# Swaps in a minibinder against the molybdopterin synthase sulfur carrier subunit

The target is the molybdopterin synthase sulfur carrier subunit from Alphaproteobacteria.

Target sequence: MKILYFSWLKEKVGKSLEEIEKPNEVHSIKDLIEFLENSSANHQNAFKHLKSIKVAVNKEFADFETLINEKDEIAFFPPVTGG

Starting minibinder: ESERAKLRRLVKALAFLIEEPKLIDNPGRDRALRGLEKYYKIAARAYRNKGLSEKQIKKVIERIKKGLRKVAKFAKKMGMENMAVMIEYVVESV

Here is the predicted structure of the unmutated complex.
Amino acid sequence: MKILYFSWLKEKVGKSLEEIEKPNEVHSIKDLIEFLENSSANHQNAFKHLKSIKVAVNKEFADFETLINEKDEIAFFPPVTGG
Amino acid sequence: ESERAKLRRLVKALAFLIEEPKLIDNPGRDRALRGLEKYYKIAARAYRNKGLSEKQIKKVIERIKKGLRKVAKFAKKMGMENMAVMIEYVVESV
Repeated sequence: MKILYFSWLKEKVGKSLEEIEKPNEVHSIKDLIEFLENSSANHQNAFKHLKSIKVAVNKEFADFETLINEKDEIAFFPPVTGG
Repeated sequence: ESERAKLRRLVKALAFLIEEPKLIDNPGRDRALRGLEKYYKIAARAYRNKGLSEKQIKKVIERIKKGLRKVAKFAKKMGMENMAVMIEYVVESV
């Protein structure tokens, strides 16, 4: 699966894009965020700092309950209120 | 993906983006919101018109993208950078 980080999220994560093999236990966006938070300190800091993160799945804005598949493209954005 | 499918995604994306700026405390907020609402109405009207060809829909999408780029530029100038990034993402997604 392909993961994109926008705005200052890419600076906190240290990359604008990453490709991962979707873990079998990851089914939703919520599950993916928990997996990423546990994968490195940079990811933990990026996601812990943002309680109202925005997400798109395959170019459509989505909620955290949205189910995801191995070949999906996921985009993360910081909340707009910080602007 | 057909141009009509792209237009449907654009209508949904603009409906989403209209709600997000209402939470911003910035003097440019209302002007940026009016810009998003303008292009939402154009997109929604075009999507409801079942008689448009794929070529006509493509022209409507390009008109909307051009306008949204201006809204994003204004939003960035006013310090609403996260809003501008989301608008640019929508533009590049269709």

Every structure and binding effect described here is a computational prediction, not a measurement.

## Step 1: F16E and Y89F

Would F16E with Y89F mature the affinity of the parent, meaning the best design so far?

Prediction: No, affinity erodes sharply, and the parent stays.

In binder helix 1, Glu16 meets target Phe61 as Phe16 did. In helix 4, Phe89 keeps the tyrosine's contacts with target Phe6, Ala56, Lys59, Ala75 and Phe77, and adds Phe61. The cost may come from placing a charge against an aromatic ring, or from losing the tyrosine hydroxyl.

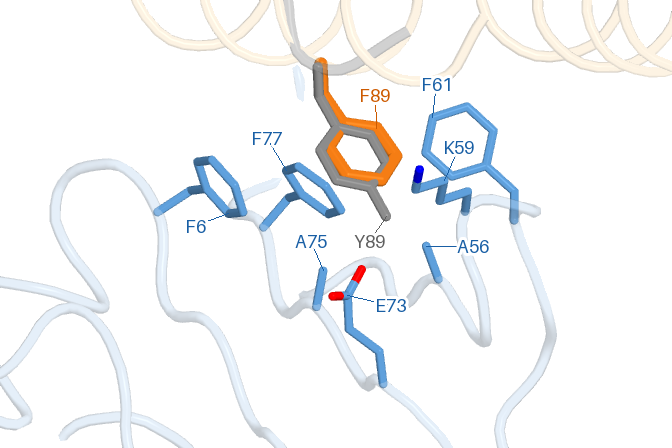
Y89F near target Phe6, Phe61 and Phe77, with the old side chain gray, the new one orange and target residues blue. Only one of the repeated predictions is pictured each time, with dashes for its possible hydrogen bonds; the text goes by what most predictions agree on, which may be fewer bonds.

## Step 2: G79L and N82Y

Does the G79L, N82Y variant bind better or worse than the parent?

Prediction: Much worse, so both swaps are dropped.

The variant cannot be reliably placed on the target. In the parent, helix 4's Asn82 touches target Pro78 and hydrogen-bonds to Ser7 and the Pro79 backbone, while binder loop residue Gly79 grazes target Gly83. Larger side chains probably crowd these target loops.

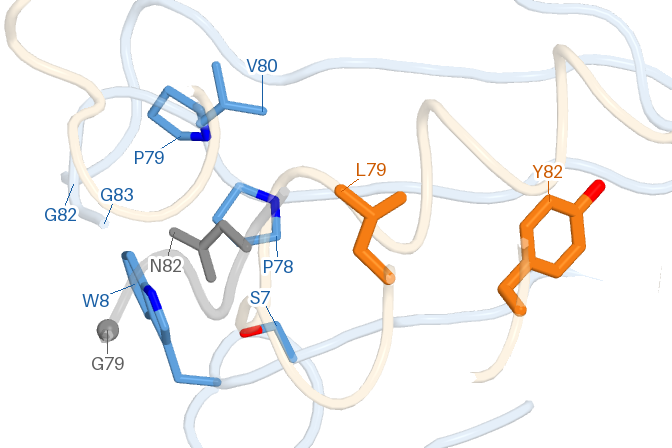
N82Y and G79L laid onto the parent's pose, near target Ser7, Pro78, Pro79 and Gly83.

## Step 3: M83L and M86L

If M83L and M86L were the only differences from the parent, would binding remain the same?

Prediction: No, it increases, and this variant becomes the parent.

Both sit in binder helix 4. Leu83 rests against target Val80, which Met83 only brushed. Leu86 keeps the methionine's contacts with target Phe61 and Phe77 and trades Lys54 for Val80. Leucine, less flexible than methionine, may fit this hydrophobic surface better, though either swap could supply the gain.

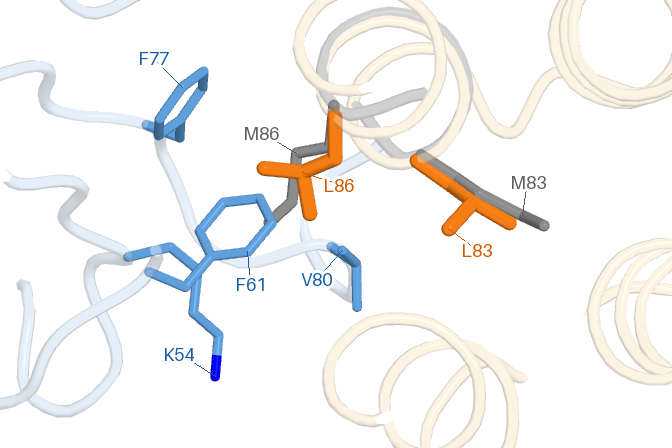
M86L and M83L beside target Lys54, Phe61, Phe77 and Val80.

## Step 4: E20D and E81D

How does the E20D, E81D variant bind compared with the parent?

Prediction: It binds more weakly and is set aside.

Asp20 in binder helix 1 keeps the salt bridge to target Lys54 and the contact with Val80. Asp81 in helix 4 keeps a backbone hydrogen bond to target Gly83, but binder Leu83 loses Val80. Aspartate is shorter than glutamate and less favorable in helices, which may explain the decline.

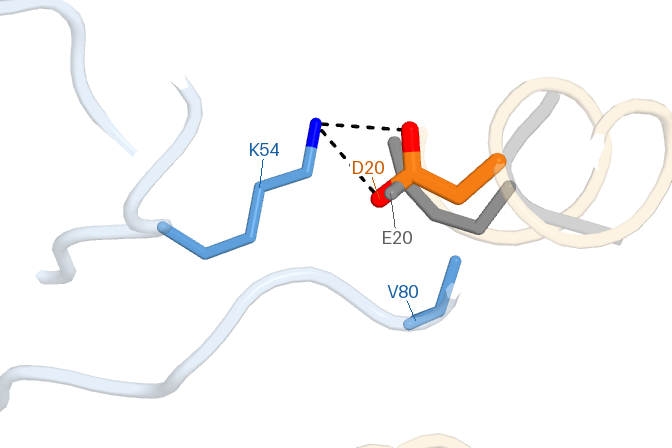
E20D beside target Lys54 and Val80.

## Step 5: L23I and L83M

Would L23I with L83M count as an affinity-maturing change?

Prediction: No, affinity falls steeply, so the parent is unchanged.

Ile23 in binder helix 1 loses the leucine's faint contact with target Thr81. The restored Met83 lies against target Val80, as Leu83 did. Such small contact changes do not explain so large a drop.

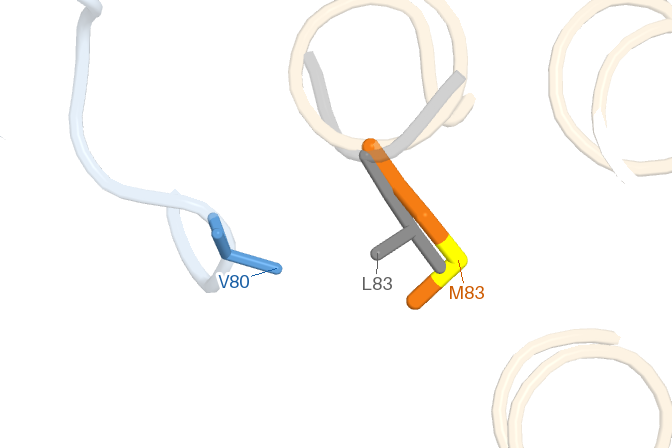
L83M next to target Val80.

## Step 6: I24N and S93G

Is the I24N, S93G variant a better or worse binder than the parent?

Prediction: Far worse, and neither swap is kept.

Binder loop residue Ile24 rests on target Val80, whereas Asn24 only skims Thr81, Gly82 and Gly83. In helix 4, Gly93 retains little of the serine's contact with target Lys59, and binder Asn82 also loses Val80. Weaker hydrophobic packing and a looser helix end are both plausible causes.

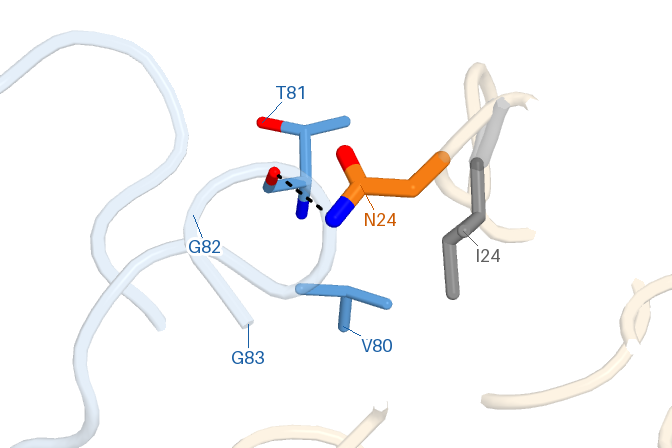
I24N near target Val80, Thr81, Gly82 and Gly83.

## Step 7: E20W and L23H

With only E20W and L23H changed, would binding stay the same?

Prediction: No, it decreases greatly, and the parent stands.

No dependable bound arrangement emerges. The parent's Glu20 pairs with target Lys54 and touches Val80, while its Leu23 grazes Thr81. Tryptophan cannot form that salt bridge and may be too bulky here, though the histidine could also contribute.

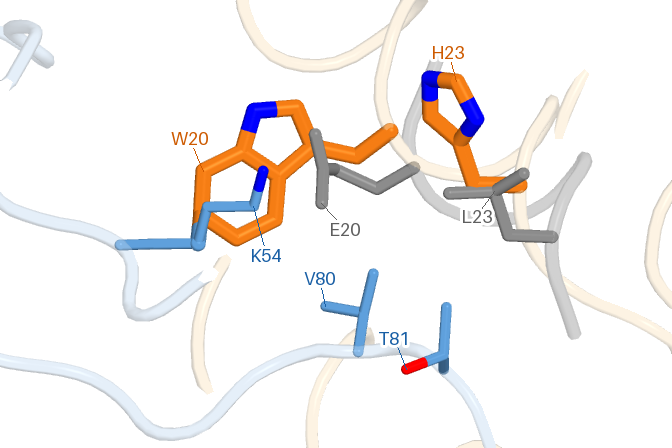
E20W and L23H with target Lys54, Val80 and Thr81.

## Step 8: E20D and L23D

How does binding change with E20D and L23D?

Prediction: It becomes much weaker, so the pair is discarded.

Binder Asp20 still forms the salt bridge to target Lys54 but no longer packs against it. Asp23 grazes target Thr81 as leucine did, and binder Asn82 loses Val80. Two aspartates about a turn apart may repel each other and unsettle helix 1.

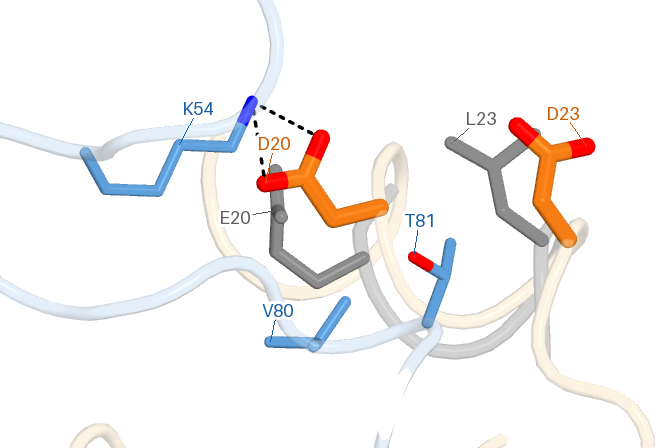
E20D and L23D with target Lys54, Val80 and Thr81.

## Step 9: P21V and N26G

Would P21V with N26G mature affinity?

Prediction: Yes, affinity improves, and this variant is the new parent.

Neither binder position, 21 in helix 1 or 26 in a loop, steadily touches the target before or after. Binder Asn82 and Leu83 even lose their packing against target Val80, and binder Glu81 loses its backbone hydrogen bond to target Gly83. The contacts do not explain the gain. Removing a proline or adding a flexible glycine may let the binder's backbone settle more comfortably.

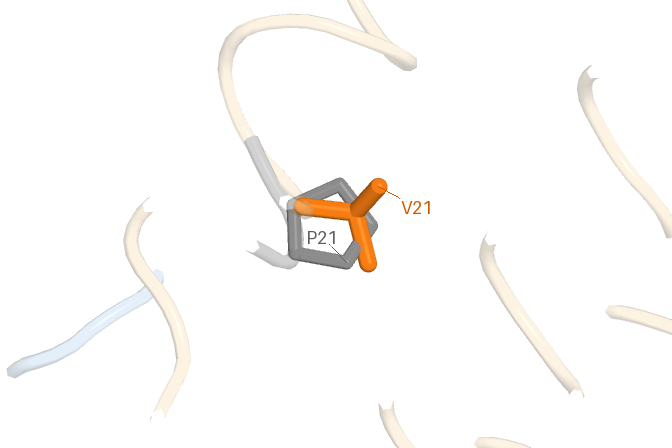
P21V, with no target residue close enough to be drawn.

## Step 10: A13L and V90F

Does the A13L, V90F variant bind better or worse than the parent?

Prediction: Much worse, so the parent is retained.

Leu13 in helix 1 and Phe90 in helix 4 both keep target Phe61, and Phe90 also reaches Ala56, Lys59 and Phe77. Binder Tyr89 gains a hydrogen bond to target Glu73. However, binder Leu17, Glu20 and Val85 lose their packing against target Phe61, Lys54 and Phe77, respectively. The added bulk seems to displace neighbors that already fit.

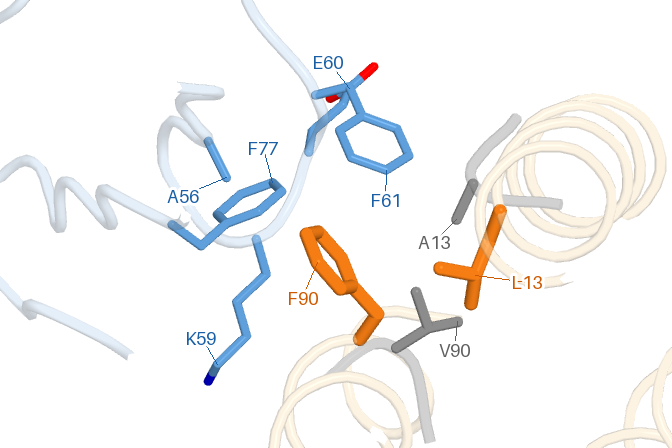
V90F and A13L around target Ala56, Lys59, Phe61 and Phe77.

## Step 11: L17Q and E20S

If the parent carried L17Q and E20S, would binding be unchanged?

Prediction: No, it drops sharply, and neither swap goes forward.

In binder helix 1, Gln17 makes only glancing contact with target Phe61, where leucine sat firmly. Ser20 keeps target Val80 but loses Lys54 altogether. Giving up both a hydrophobic contact and a salt bridge likely accounts for the drop.

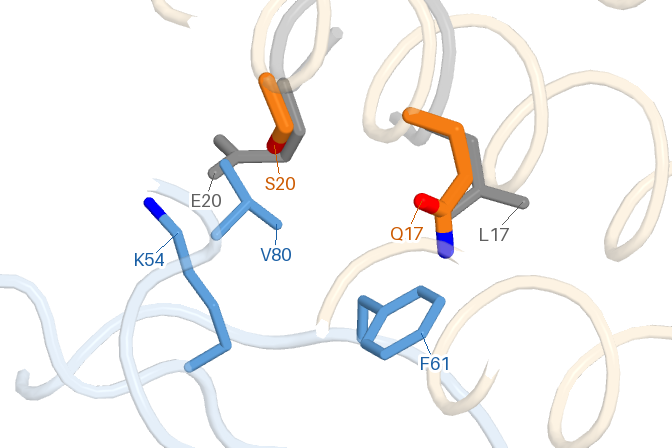
E20S and L17Q near target Lys54, Phe61 and Val80.

## Step 12: F16T and Y89L

How does the F16T, Y89L variant compare with the parent?

Prediction: It binds far more weakly and is dropped.

Its position on the target is uncertain. In the parent, Phe16 lies against target Lys54 and Phe61, and Tyr89 spans the strand surface around target Phe6, Ala56, Ala75 and Phe77. The smaller replacements probably cannot cover what these rings do.

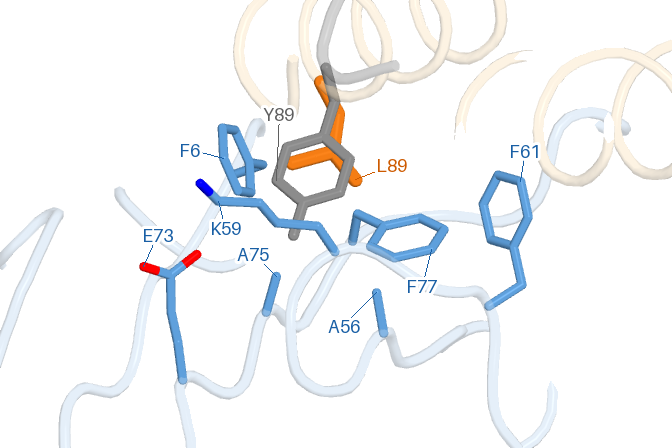
Y89L with target Phe6, Ala56, Phe61, Ala75 and Phe77.

## Step 13: K12R and I24L

Would K12R with I24L be an affinity-maturing change?

Prediction: No, affinity stays about flat, and the parent remains.

Arg12 in binder helix 1 keeps the lysine's positive charge and its marginal contact with target Glu60. Binder Leu24 holds target Val80 as isoleucine did and adds Thr81. Each swap preserves the side chain's chemistry, which likely explains the tolerance.

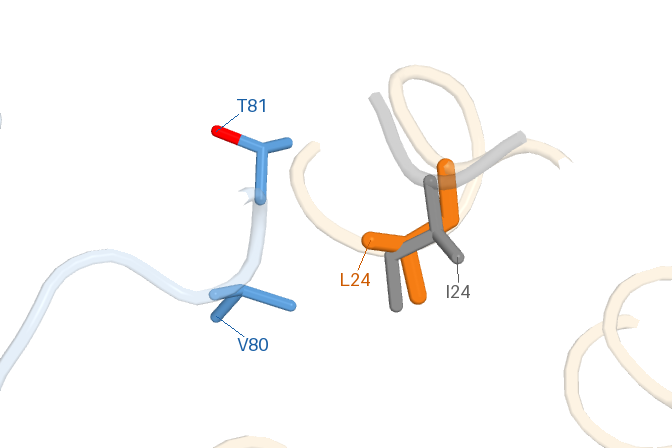
I24L beside target Val80 and Thr81.

## Step 14: E20H and N82W

Is binding better or worse with E20H and N82W?

Prediction: Far worse, so both are left behind.

No trustworthy placement is found. Binder His20 removes the negative charge facing target Lys54. Trp82 puts a large ring where the binder's asparagine hydrogen-bonds to target Ser7 and Pro79. Like step 2, this suggests little room at position 82, though neither step isolates it.

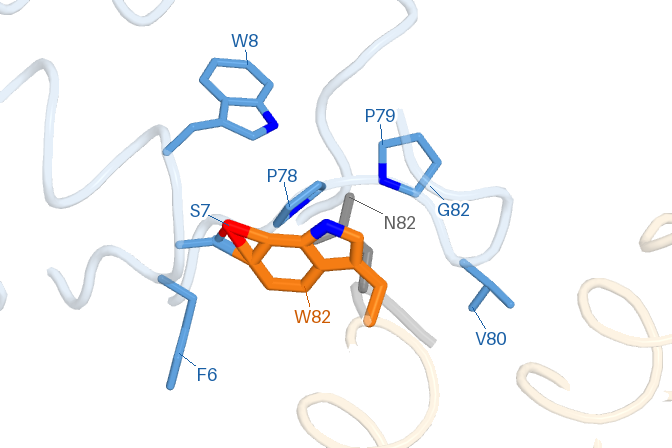
N82W among target Ser7, Trp8, Pro78 and Pro79.

## Step 15: L17A and L83I

Would binding remain the same with L17A and L83I?

Prediction: No, it decreases, and the parent carries on.

Binder Ala17 no longer reaches target Phe61. Ile83 sits more firmly against target Val80 than leucine did, but binder Val85 and Leu86 both lose Phe77. The better contact at Val80 apparently cannot offset thinner packing around the target's rings.

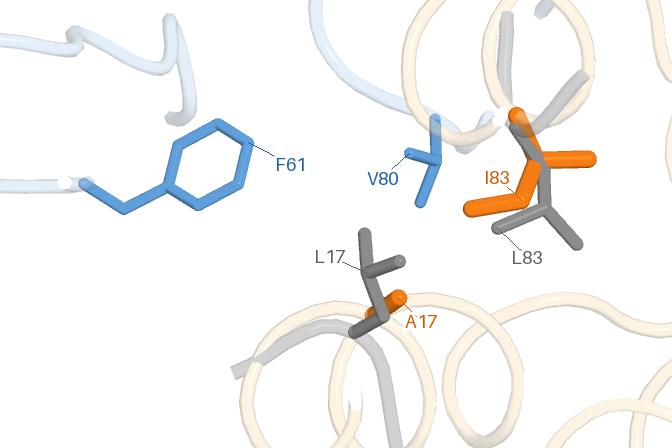
L83I and L17A with target Phe61 and Val80.

## Step 16: F16A and E20Q

How does the F16A, E20Q variant bind relative to the parent?

Prediction: It binds more weakly and is not kept.

Binder Ala16 still touches target Phe61 but loses Lys54. Gln20 keeps the glutamate's packing against target Lys54 and Val80 without the salt bridge. The missing ring or the missing charge could be responsible, and glutamine's similar shape may limit the damage.

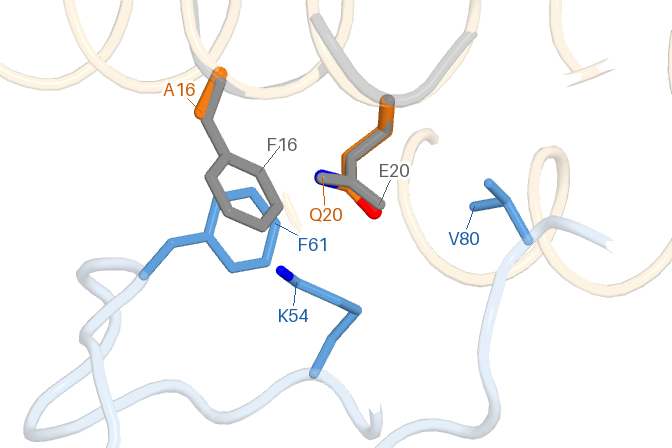
E20Q and F16A near target Lys54, Phe61 and Val80.

## Step 17: R9F and E20M

Would R9F with E20M mature affinity?

Prediction: No, it erodes affinity severely, and the parent stays.

Phe9 in binder helix 1 keeps the arginine's contact with target Glu60 and adds Lys59. Met20 lies along target Lys54 and Val80 but forms no salt bridge, and binder Ala13 loses Phe61. Both swaps put neutral side chains against charged partners, probably sacrificing electrostatic attraction.

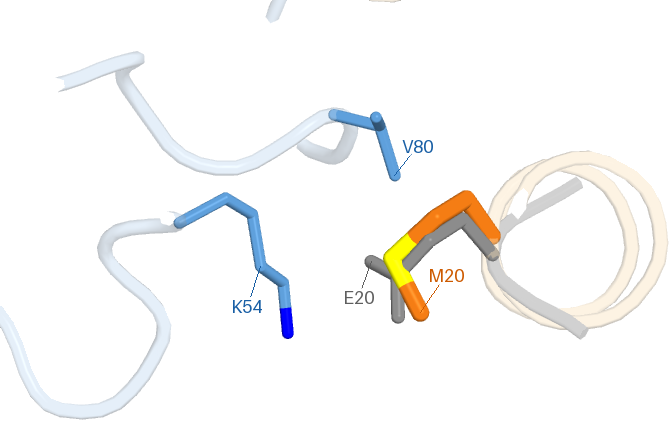
E20M beside target Lys54 and Val80.

## Step 18: K12M and L86K

Does the K12M, L86K variant bind better or worse than the parent?

Prediction: Much worse, so it is set aside.

Binder Met12 loses the slight contact with target Glu60. Lys86 leaves target Phe61, keeps Phe77, reaches Lys54 and Val80, and hydrogen-bonds to the Pro78 backbone. Meanwhile, binder Glu20 loses its salt bridge. A positive charge in this hydrophobic patch, close to target Lys54, is the likelier cause.

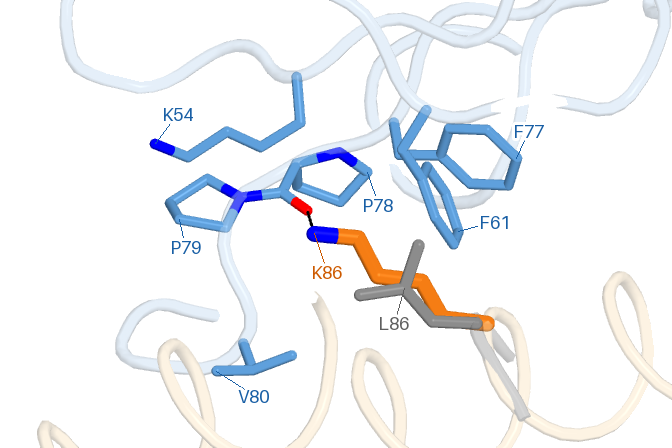
L86K among target Lys54, Phe61, Phe77, Pro78 and Val80.

## Step 19: E20A and I24V

If E20A and I24V were the only differences, would binding hold steady?

Prediction: No, it falls a long way, and the parent is kept.

Binder Ala20 loses target Lys54 and only brushes Val80. Val24 shifts from target Val80 to Thr81. Binder Leu83 regains Val80, but that apparently cannot replace the salt bridge and packing lost by the two shorter side chains.

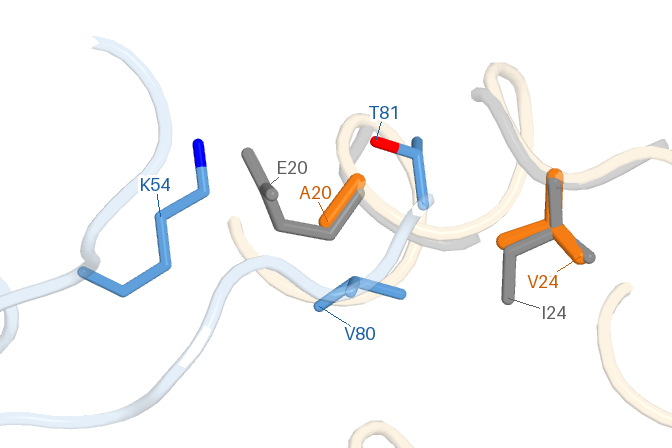
E20A and I24V with target Lys54, Val80 and Thr81.

## The resulting design

The best design overall comes from step 9 and carries P21V, N26G, M83L and M86L. It is predicted to bind far better than the starting minibinder, with a confidently modelled interface.

Final sequence: ESERAKLRRLVKALAFLIEEVKLIDGPGRDRALRGLEKYYKIAARAYRNKGLSEKQIKKVIERIKKGLRKVAKFAKKMGMENLAVLIEYVVESV

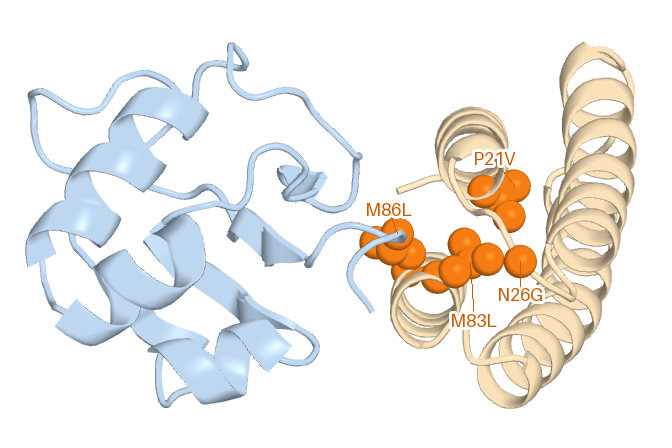
The whole final complex, with the target pale blue, the binder pale orange and side chains that differ from the start as orange spheres.

## What this target wants from a binder

The predictions favor close hydrophobic packing around target Phe61, Phe77 and Phe6. Binder helix 1 supplies Ala13, Phe16 and Leu17, while helix 4 supplies Val85, Leu86, Tyr89 and Val90. The preferred pattern is aromatic at 16 and 89, leucine at 17 and 86, and compact at 13 and 90.

Around that patch, they favor binder Glu20 for its salt bridge to target Lys54, and the small, polar Asn82 for its hydrogen bonds to target Ser7 and the Pro79 backbone. Isoleucine or leucine at binder position 24 covers target Val80, and binder Arg9 and Ser93 meet target Glu60 and Lys59. The favored design also has Leu83, Val21 and Gly26, which make little or no direct contact.

The predictions disfavor charged or polar residues in the hydrophobic patch, extra bulk at binder positions 13, 82 and 90, and every tested replacement of Glu20. Because swaps always come in pairs, these preferences for single positions remain inferences.